The target is a calcium-binding protein from Actinoplanes.

Target sequence: MFSVNGKKLAAIGIAAAATTAFFASPAQAASAAKAEVVGKNSTVVRFTAAAGQANSLVITVSGRTITLNDKVAIKAGKGCKAVKGDKTKVKCTTARKATGLTVTLGDKNDFVDNNSAIPLTANGGTGDDTVFGGTGKDALSGGDGVDDVQGGNGNDTLRGGRGNDHVEGGPGQDKLYGDAGNDDLIGGDLDGELADSGDTIYGGAGNDFLLGGYGNDSLYGNAGNDNLVGGSGKDKLVGGAGTDTATQ

Starting minibinder: DILDEIAVRWLRSHFKAQLGVDLSKIPISTGFKTLGEVIDFFEEEVKDKDLDSHDLEVMKIILKRFFKYIKR

The two are predicted to dock like this:
């Protein structure tokens, strides 16, 4: 694994996708979570958790400054600076208005609250995770475990993953996938506060509860014994395989 | 109602998963009239727990969503 003649990554790079999964150990991948400004235009902030840490990340924005606040230390990478006296908080400055946040949380029970309008791409990984997307166009996955994935405002794409998940689209035109397990999938908010333009909801495998809410929704129970509730509007309800209940 | 029941179950799950706090023995009202009442109640319930300032910030984020659910 040593570099020879300054070309230390050439041989590793050829097998990177599969070999990285084999050779990376959780304890040695990083000693702390890392935040950095990335992308061709320096407009994306990337947060990568360290293996073996439970993250509790709160994200806020003021102008071009994105503040990441966690309960564990964050290493400040490119474009980011640690807050003096607080190892768990970093501020990242993008070159223009931020266009994206990318968050990868790994293992343990994690929490992410994106309190901003910046689009979030997030993966909870393993463990029982909570991911709140905020008001941007989000792409969120809970991963394995009992997860809570909420898109907020915007046209979001949300996956529960494996395990018994809670997936909530919020206002906007959302796509919800329960995937495996017995999931609760709600097209609008749990409180039913806002009308939206209609959601598409797939229960996946397992015994799922699907609630469309407001708008003209499409609900697909797929496999298992599902409970589909259309709510307001003209909804399409397809129970799929198994013994299903469908209520307009 | 069923949405109140879902909101309470949601709250208990999040306190356990994110704060390590077991609310199973705590009667939880859905009749709170203000977010301040919700925060005051749960700050009292957790006063003897080993929660740091970040945990308390996360608790308040969770409680704001819970209040939104019960005030629908």
């Amino acid at each position: 694994m040593f570099s020879v003649n300054g070309k230390k990554l050439a041989a590793i790079g050829i097998a990177a996708a599969a070999t990285t999964a084999f050779f990376a150990s959780p304890a040695q991948a990083a000693s702390a979570a890392k935040a950095e400004v990335v992308g061709k235009n320096s407009t994306v902030v990337r947060f990568t958790a360290a293996a073996g840490q439970a993250n509790s990340l709160v994200i806020t924005v003021s102008g071009r400054t994105i503040t990441l606040n966690d309960k564990v230390a964050i290493k400040a990478g490119k474009g980011c600076k640690a807050v003096k006296g607080d190892k768990t908080k970093v501020k990242c400055t993008t070159a223009r208005k931020a266009t994206g946040l990318t968050v990868t949380l790994g293992d343990k029970n994690d929490f992410v609250d994106n309190n901003s309008a910046i689009p979030l791409t997030a993966n909870g990984g393993t463990g029982d995770d909570t991911v709140f997307g905020g008001t941007g166009k989000d792409a969120l996955s809970g991963g394995d475990g009992v997860d809570d994935v909420q898109g907020g405002n915007g046209n979001d794409t949300l996956r529960g993953g494996r395990g018994n998940d809670h997936v909530e689209g919020g206002p906007g035109q959302d796509k919800l996938y329960g995937d495996a397990g017995n999931d609760d999938l709600i097209g609008g908010d749990l409180d039913g506060e806002l009308a939206d333009s209609g959601d598409t909801i797939y229960g996946g495998a397992g015994n799922d509860f699907l609630l469309g809410g407001y708008g003209n929704d499409s609900l697909y129970g797929n496999a298992g014994n599902d409970n589909l509730v259309g709510g307001s509007g003209k909804d399409k309800l397809v129970g799929g395989a198994g013994t299903d209940t469908a209520t307009q | 109602d069923i949405l109140d029941e879902i909101a309470v179950r949601w709250l208990r799950s999040h306190f356990k998963a994110q704060l390590g706090v077991d609310l199973s023995k705590i009667p939880i009202s859905t009749g709170f009239k203000t977010l301040g009442e919700v925060i005051d109640f749960f700050e009292e319930e957790v006063k003897d727990k080993d929660l740091d300032s970040h945990d308390l910030e996360v608790m308040k984020i969770i409680l704001k969503r819970f209040f939104k659910y019960i005030k629908r």

Every structure and outcome here is computed by a prediction model, and no binding has been measured.

## Variant 1: position 69

Binder Tyr69, on helix 3, hydrogen-bonds to target Gln150 and Glu168 and rests against Leu190. Is arginine in place of Tyr69 a good or bad idea for binding?

Prediction: Neither; modelled binding holds steady, and the starting design remains the reference. Arginine forms a salt bridge with target Glu168, perhaps offsetting the lost contacts.

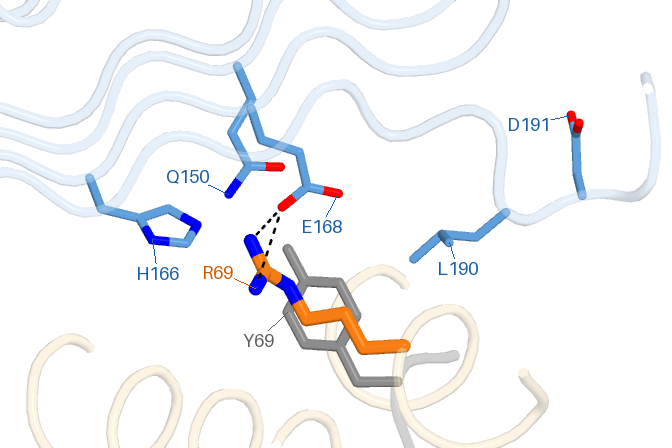
Arginine (orange) in place of binder Tyr69 (gray), with target Gln150, Glu168 and Leu190 (blue). These views use one predicted model apiece and draw its polar contacts as dashes; only those that persist from model to model count as bonds in the text.

## Variant 2: positions 3 and 65

Binder Leu3, on helix 1, grazes target Leu190, while binder Arg65, on helix 3, lies against target Phe132 and hydrogen-bonds to Gln150. With lysine in place of Leu3 and asparagine in place of Arg65, is binding stronger or weaker?

Prediction: Weaker, so both changes are dropped. Lysine finds no steady partner, and asparagine retains only target Phe132. Its shorter reach may matter, but either change could be responsible.

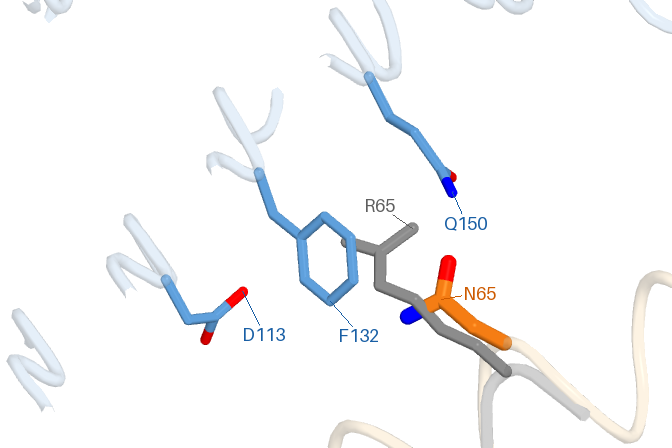
Asparagine in place of binder Arg65, with target Asp113, Phe132 and Gln150.

## Variant 3: position 61

Binder Ile61, on helix 3, nestles against target strand residues Val58, Phe111, Asp113 and Phe132. Does asparagine in place of Ile61 make a worse binder than the reference?

Prediction: Yes, it is expected to bind worse. Asparagine makes no lasting contact, probably because a small polar group suits this largely hydrophobic patch poorly.

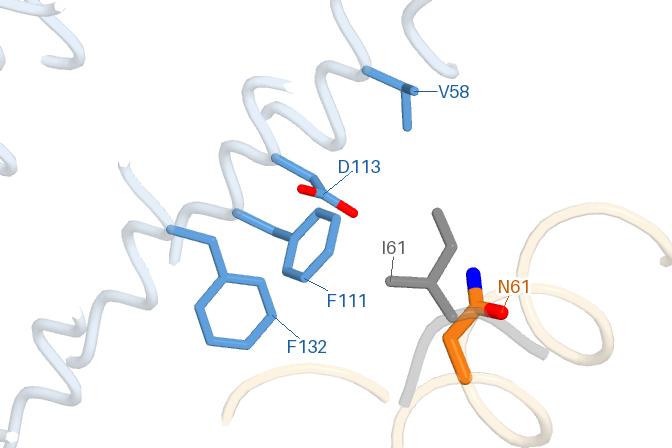
Asparagine in place of binder Ile61, with target Val58, Phe111 and Phe132.

## Variant 4: position 61

Hypothetically, would leucine in place of binder Ile61, facing that same patch, loosen or tighten the binder's hold on the target?

Prediction: The modelled hold loosens, so isoleucine stays. Leucine touches only target Phe111, suggesting that the site needs isoleucine's branching pattern as well as its hydrophobicity.

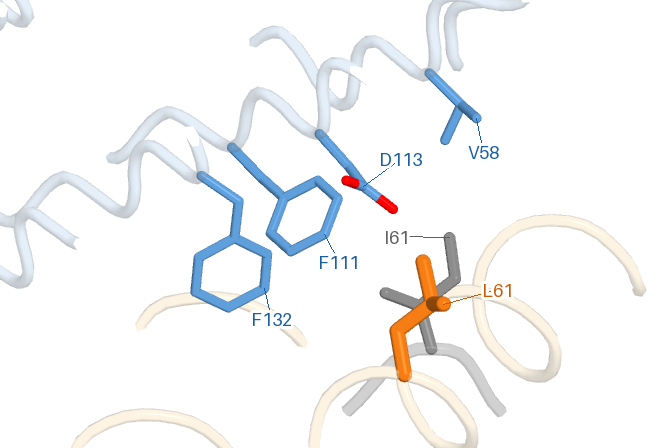
Leucine in place of binder Ile61, with target Val58, Phe111 and Phe132.

## Variant 5: position 69

Binder Tyr69 still meets target Gln150, Glu168 and Leu190. Does asparagine in place of Tyr69 improve complementarity?

Prediction: No, computed binding is essentially unchanged, and the reference stands. Asparagine only brushes target Glu168, so tyrosine's hydrogen bonds appear dispensable.

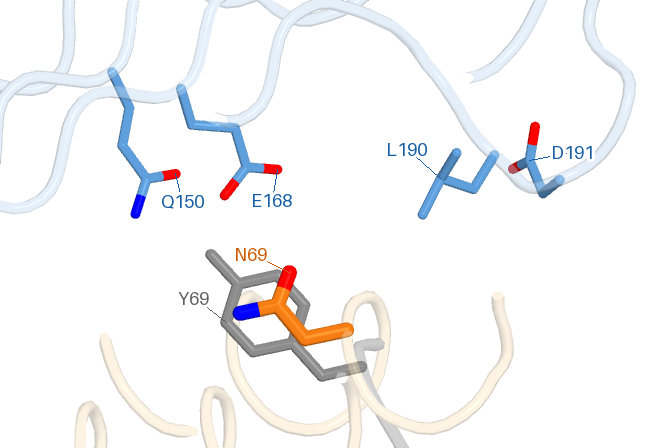
Asparagine in place of binder Tyr69, with target Gln150, Glu168 and Leu190.

## Variant 6: position 10

Binder Trp10, on helix 1, hydrogen-bonds to target Asp148 and leans on it and His166. Is glutamine in place of Trp10 a good or bad idea?

Prediction: A good idea; predicted affinity rises, making this the reference. Glutamine keeps target His166, while binder Ile62 gains target Phe111 and binder Lys68 pairs with target Glu168. Hydrogen bonds to target Asp148 and Gln150 are lost, but less bulk may let the helices settle better.

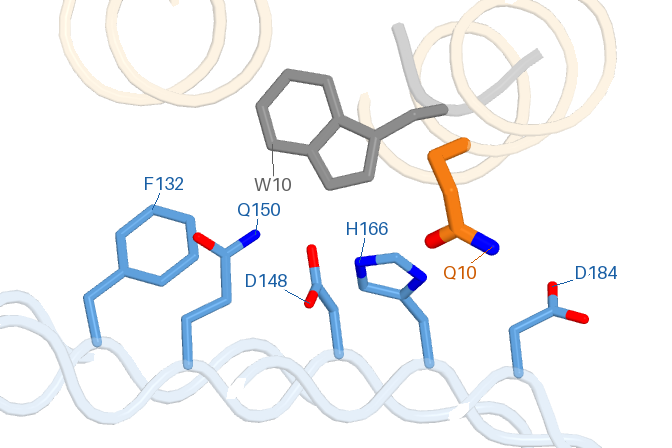
Glutamine in place of binder Trp10, with target Asp148 and His166.

## Variant 7: position 57

Binder Glu57, on helix 3, skims target Val58 and Asn69. Does proline in place of Glu57 give a stronger or weaker binder?

Prediction: Neither; it is about on par and is not kept. Proline makes no consistent contact with the target. Binder His54 loses target Ser56 while binder Arg65 regains target Gln150, possibly an even trade.

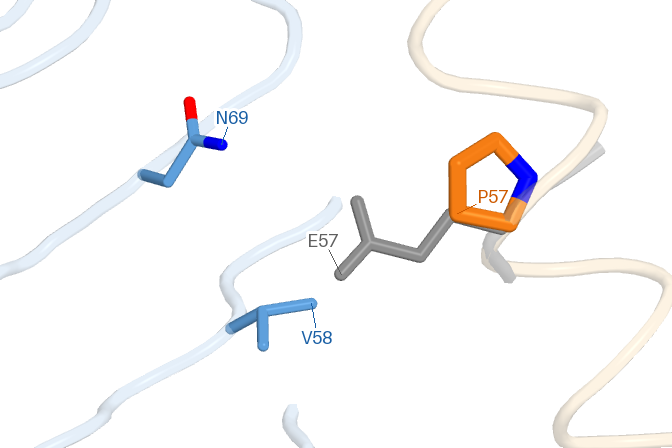
Proline in place of binder Glu57, with target Val58 and Asn69.

## Variant 8: position 14

Binder His14, on helix 1, presses against target Thr130 and Asp148, hydrogen-bonding to both. Is binding worse with asparagine in place of His14?

Prediction: No, modelled binding is far better, and this becomes the reference. Asparagine keeps both bonds, and binder Gln18 gains one to the backbone of target Phe111, although binder Lys68 loses its salt bridge. The compact amide plausibly allows a closer approach to the strands.

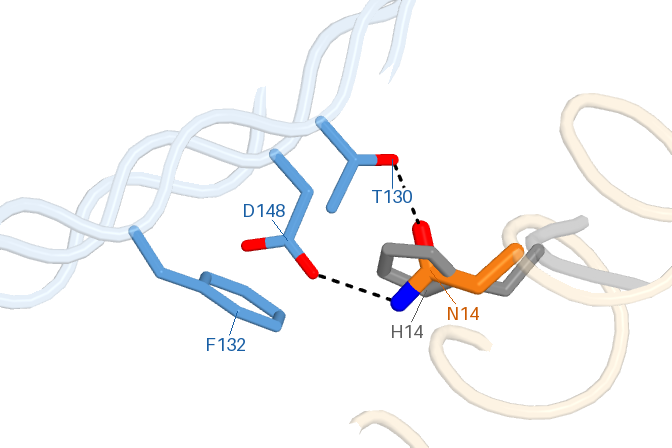
Asparagine in place of binder His14, with target Thr130, Phe132 and Asp148.

## Variant 9: position 18

Binder Gln18, on helix 1, hydrogen-bonds to target Thr130 and the backbone of Asp110, Phe111 and Asp128. Would asparagine in place of Gln18 leave this design worse at binding the target, or better?

Prediction: Neither, so glutamine stays. Asparagine loses the backbone bonds but still touches target Phe111 and bonds to Thr130. A new bond from binder Gln10 to target Asp148 may compensate.

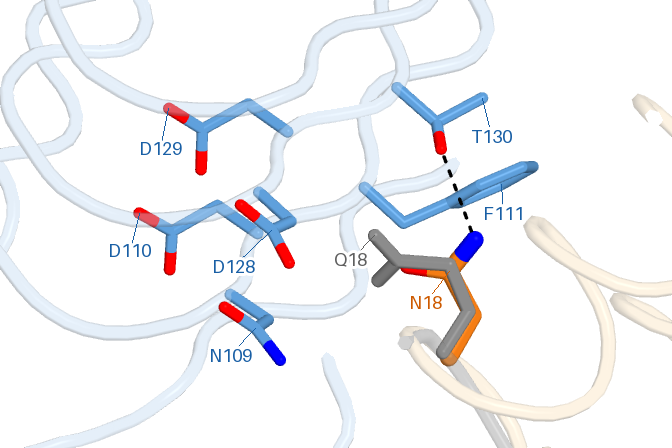
Asparagine in place of binder Gln18, with target Asp110, Phe111, Asp128 and Thr130.

## Variant 10: positions 55 and 58

On helix 3, binder Asp55 forms a salt bridge with target Lys71, and binder Val58 touches target Phe111. Do tyrosine in place of Asp55 and phenylalanine in place of Val58 improve the fit?

Prediction: No, expected binding is far worse, and both are discarded. The binder cannot be placed reliably. Lost charge pairing or aromatic crowding could contribute, but the changes cannot be separated.

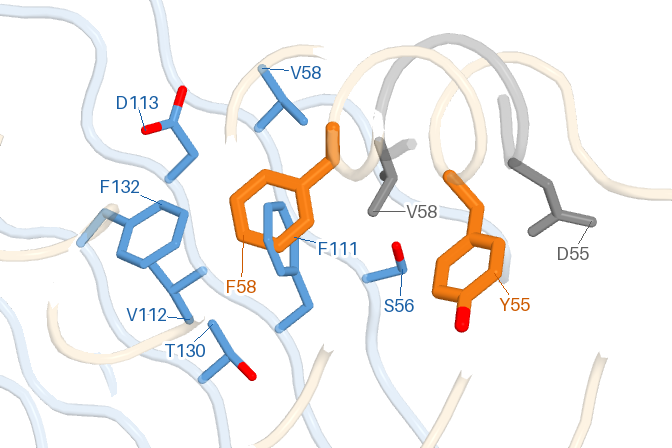
Tyrosine and phenylalanine in place of binder Asp55 and Val58, overlaid on the reference pose, with target Val58, Phe111 and Phe132.

## Variant 11: position 54

Binder His54, on helix 3, hydrogen-bonds to target Ser56 and lies against Asn69, Asp70 and Lys71. Is tryptophan in place of His54 a good or bad idea?

Prediction: Neither; predicted binding holds steady, and histidine stays. Tryptophan preserves most contacts, including the bond to target Ser56's backbone, so either ring seems to serve.

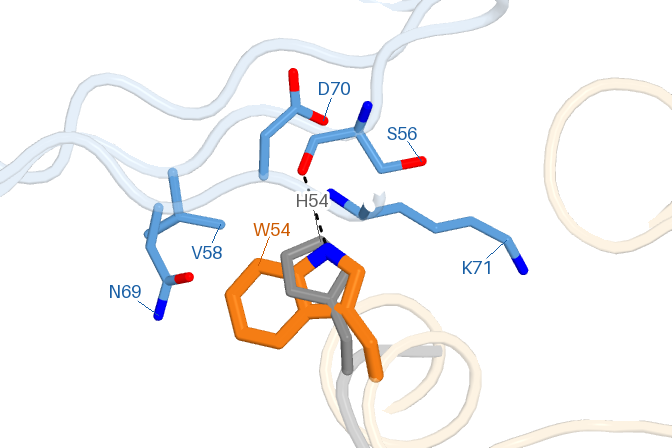
Tryptophan in place of binder His54, with target Ser56, Asn69, Asp70 and Lys71.

## Variant 12: positions 3 and 9

On helix 1, binder Leu3 now touches target Leu190 and Leu211, and binder Arg9 forms a salt bridge with target Asp184. With isoleucine in place of Leu3 and lysine in place of Arg9, is binding stronger or weaker?

Prediction: About level with the reference, which stands. Both residues keep their partners, probably because hydrophobicity and charge are conserved.

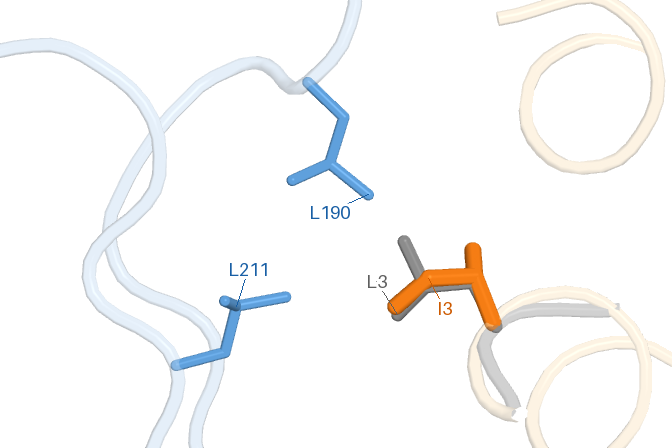
Isoleucine in place of binder Leu3, with target Leu190 and Leu211.

## Variant 13: positions 10 and 69

Binder Gln10 touches target His166, while binder Tyr69 now rests on target Glu168, Ile186 and Leu190. Is the binder worse with threonine in place of Gln10 and phenylalanine in place of Tyr69?

Prediction: No, it is expected to bind better and becomes the reference. Threonine meets target Asp148 and His166, phenylalanine keeps target Glu168 and Ile186, and binder Leu3 gains target Phe209. Helix 1 may sit more snugly, though neither change can be credited alone.

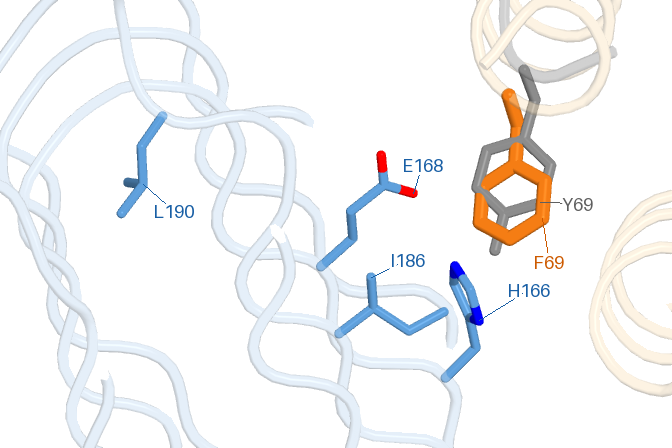
Phenylalanine in place of binder Tyr69, with target Glu168, Ile186 and Leu190.

## Variant 14: position 9

Binder Arg9 still pairs with target Asp184. Would methionine in place of Arg9 hurt binding or help it?

Prediction: Neither, and arginine stays. Methionine has no steady partner, suggesting that the salt bridge adds little.

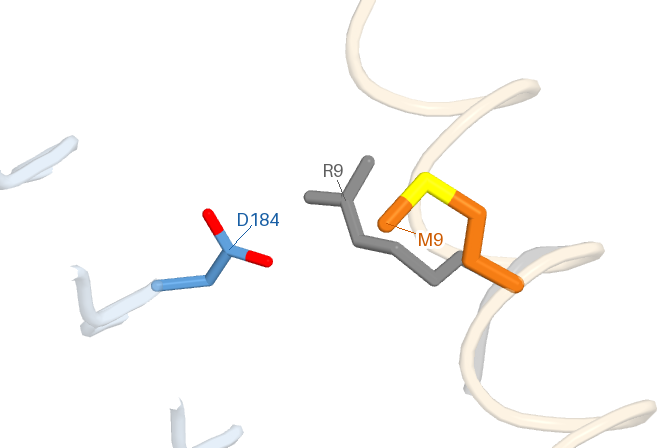
Methionine in place of binder Arg9, with target Asp184.

## Variant 15: positions 18 and 54

Binder Gln18 bonds to target Thr130 and nearby backbone, while binder His54 spans target Ser56 and Asn69 through Lys71. Do arginine in place of Gln18 and threonine in place of His54 improve complementarity?

Prediction: No, computed binding worsens, and neither is kept. Arginine loses the backbone bonds to target Asp110 and Phe111, and threonine reaches only target Lys71. Variant 9 tolerates losing those bonds, so the missing ring or arginine's bulk seems a likelier cause.

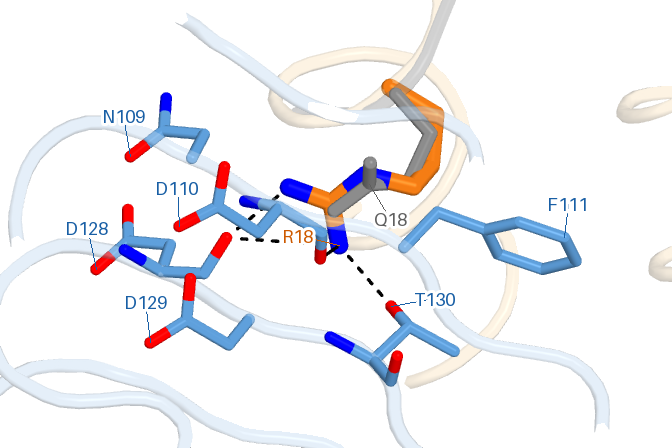
Arginine in place of binder Gln18, with target Asp110, Phe111, Asp128 and Thr130.

## Variant 16: positions 55 and 61

Binder Asp55 pairs with target Lys71, and binder Ile61 covers the patch around target Phe111. Are tryptophan in place of Asp55 and glutamine in place of Ile61 a good or bad idea?

Prediction: A bad idea; predicted binding drops sharply, and the reference stands. No reliable pose emerges to explain why. Losing isoleucine probably contributes, given variants 3 and 4, while tryptophan's share is unknown.

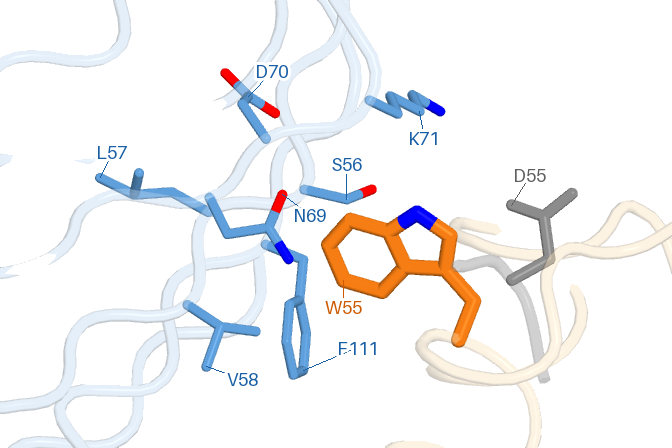
Tryptophan in place of binder Asp55, with target Ser56, Asn69 and Lys71.

## The resulting design

The best design is variant 13, predicted to bind far better than the start. It carries threonine in place of Trp10, asparagine in place of His14 and phenylalanine in place of Tyr69.

Final sequence: DILDEIAVRTLRSNFKAQLGVDLSKIPISTGFKTLGEVIDFFEEEVKDKDLDSHDLEVMKIILKRFFKFIKR

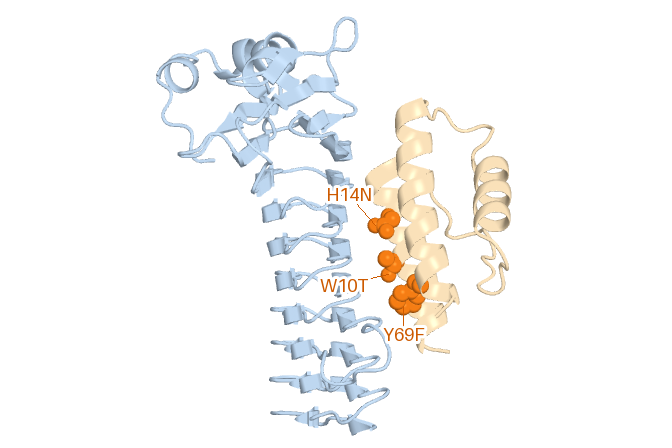
The final complex, with the target pale blue, the binder pale orange and the changed side chains as orange spheres.

On binder helix 1, the predictions favor compact polar residues facing target Thr130, Asp148 and His166: asparagine at 14 and something smaller than tryptophan at 10. Either glutamine or asparagine serves at 18.

On helix 3, they favor isoleucine at 61 against target Val58, Phe111 and Phe132, with histidine or tryptophan at 54. Binder Asp55, Val58 and Arg65 are prudent to keep, although that evidence comes only from paired changes. Binder positions 9, 57 and 69 are more forgiving.

The predictions argue against replacing binder Ile61, even with leucine, and against placing bulky aromatics at 55 and 58 together.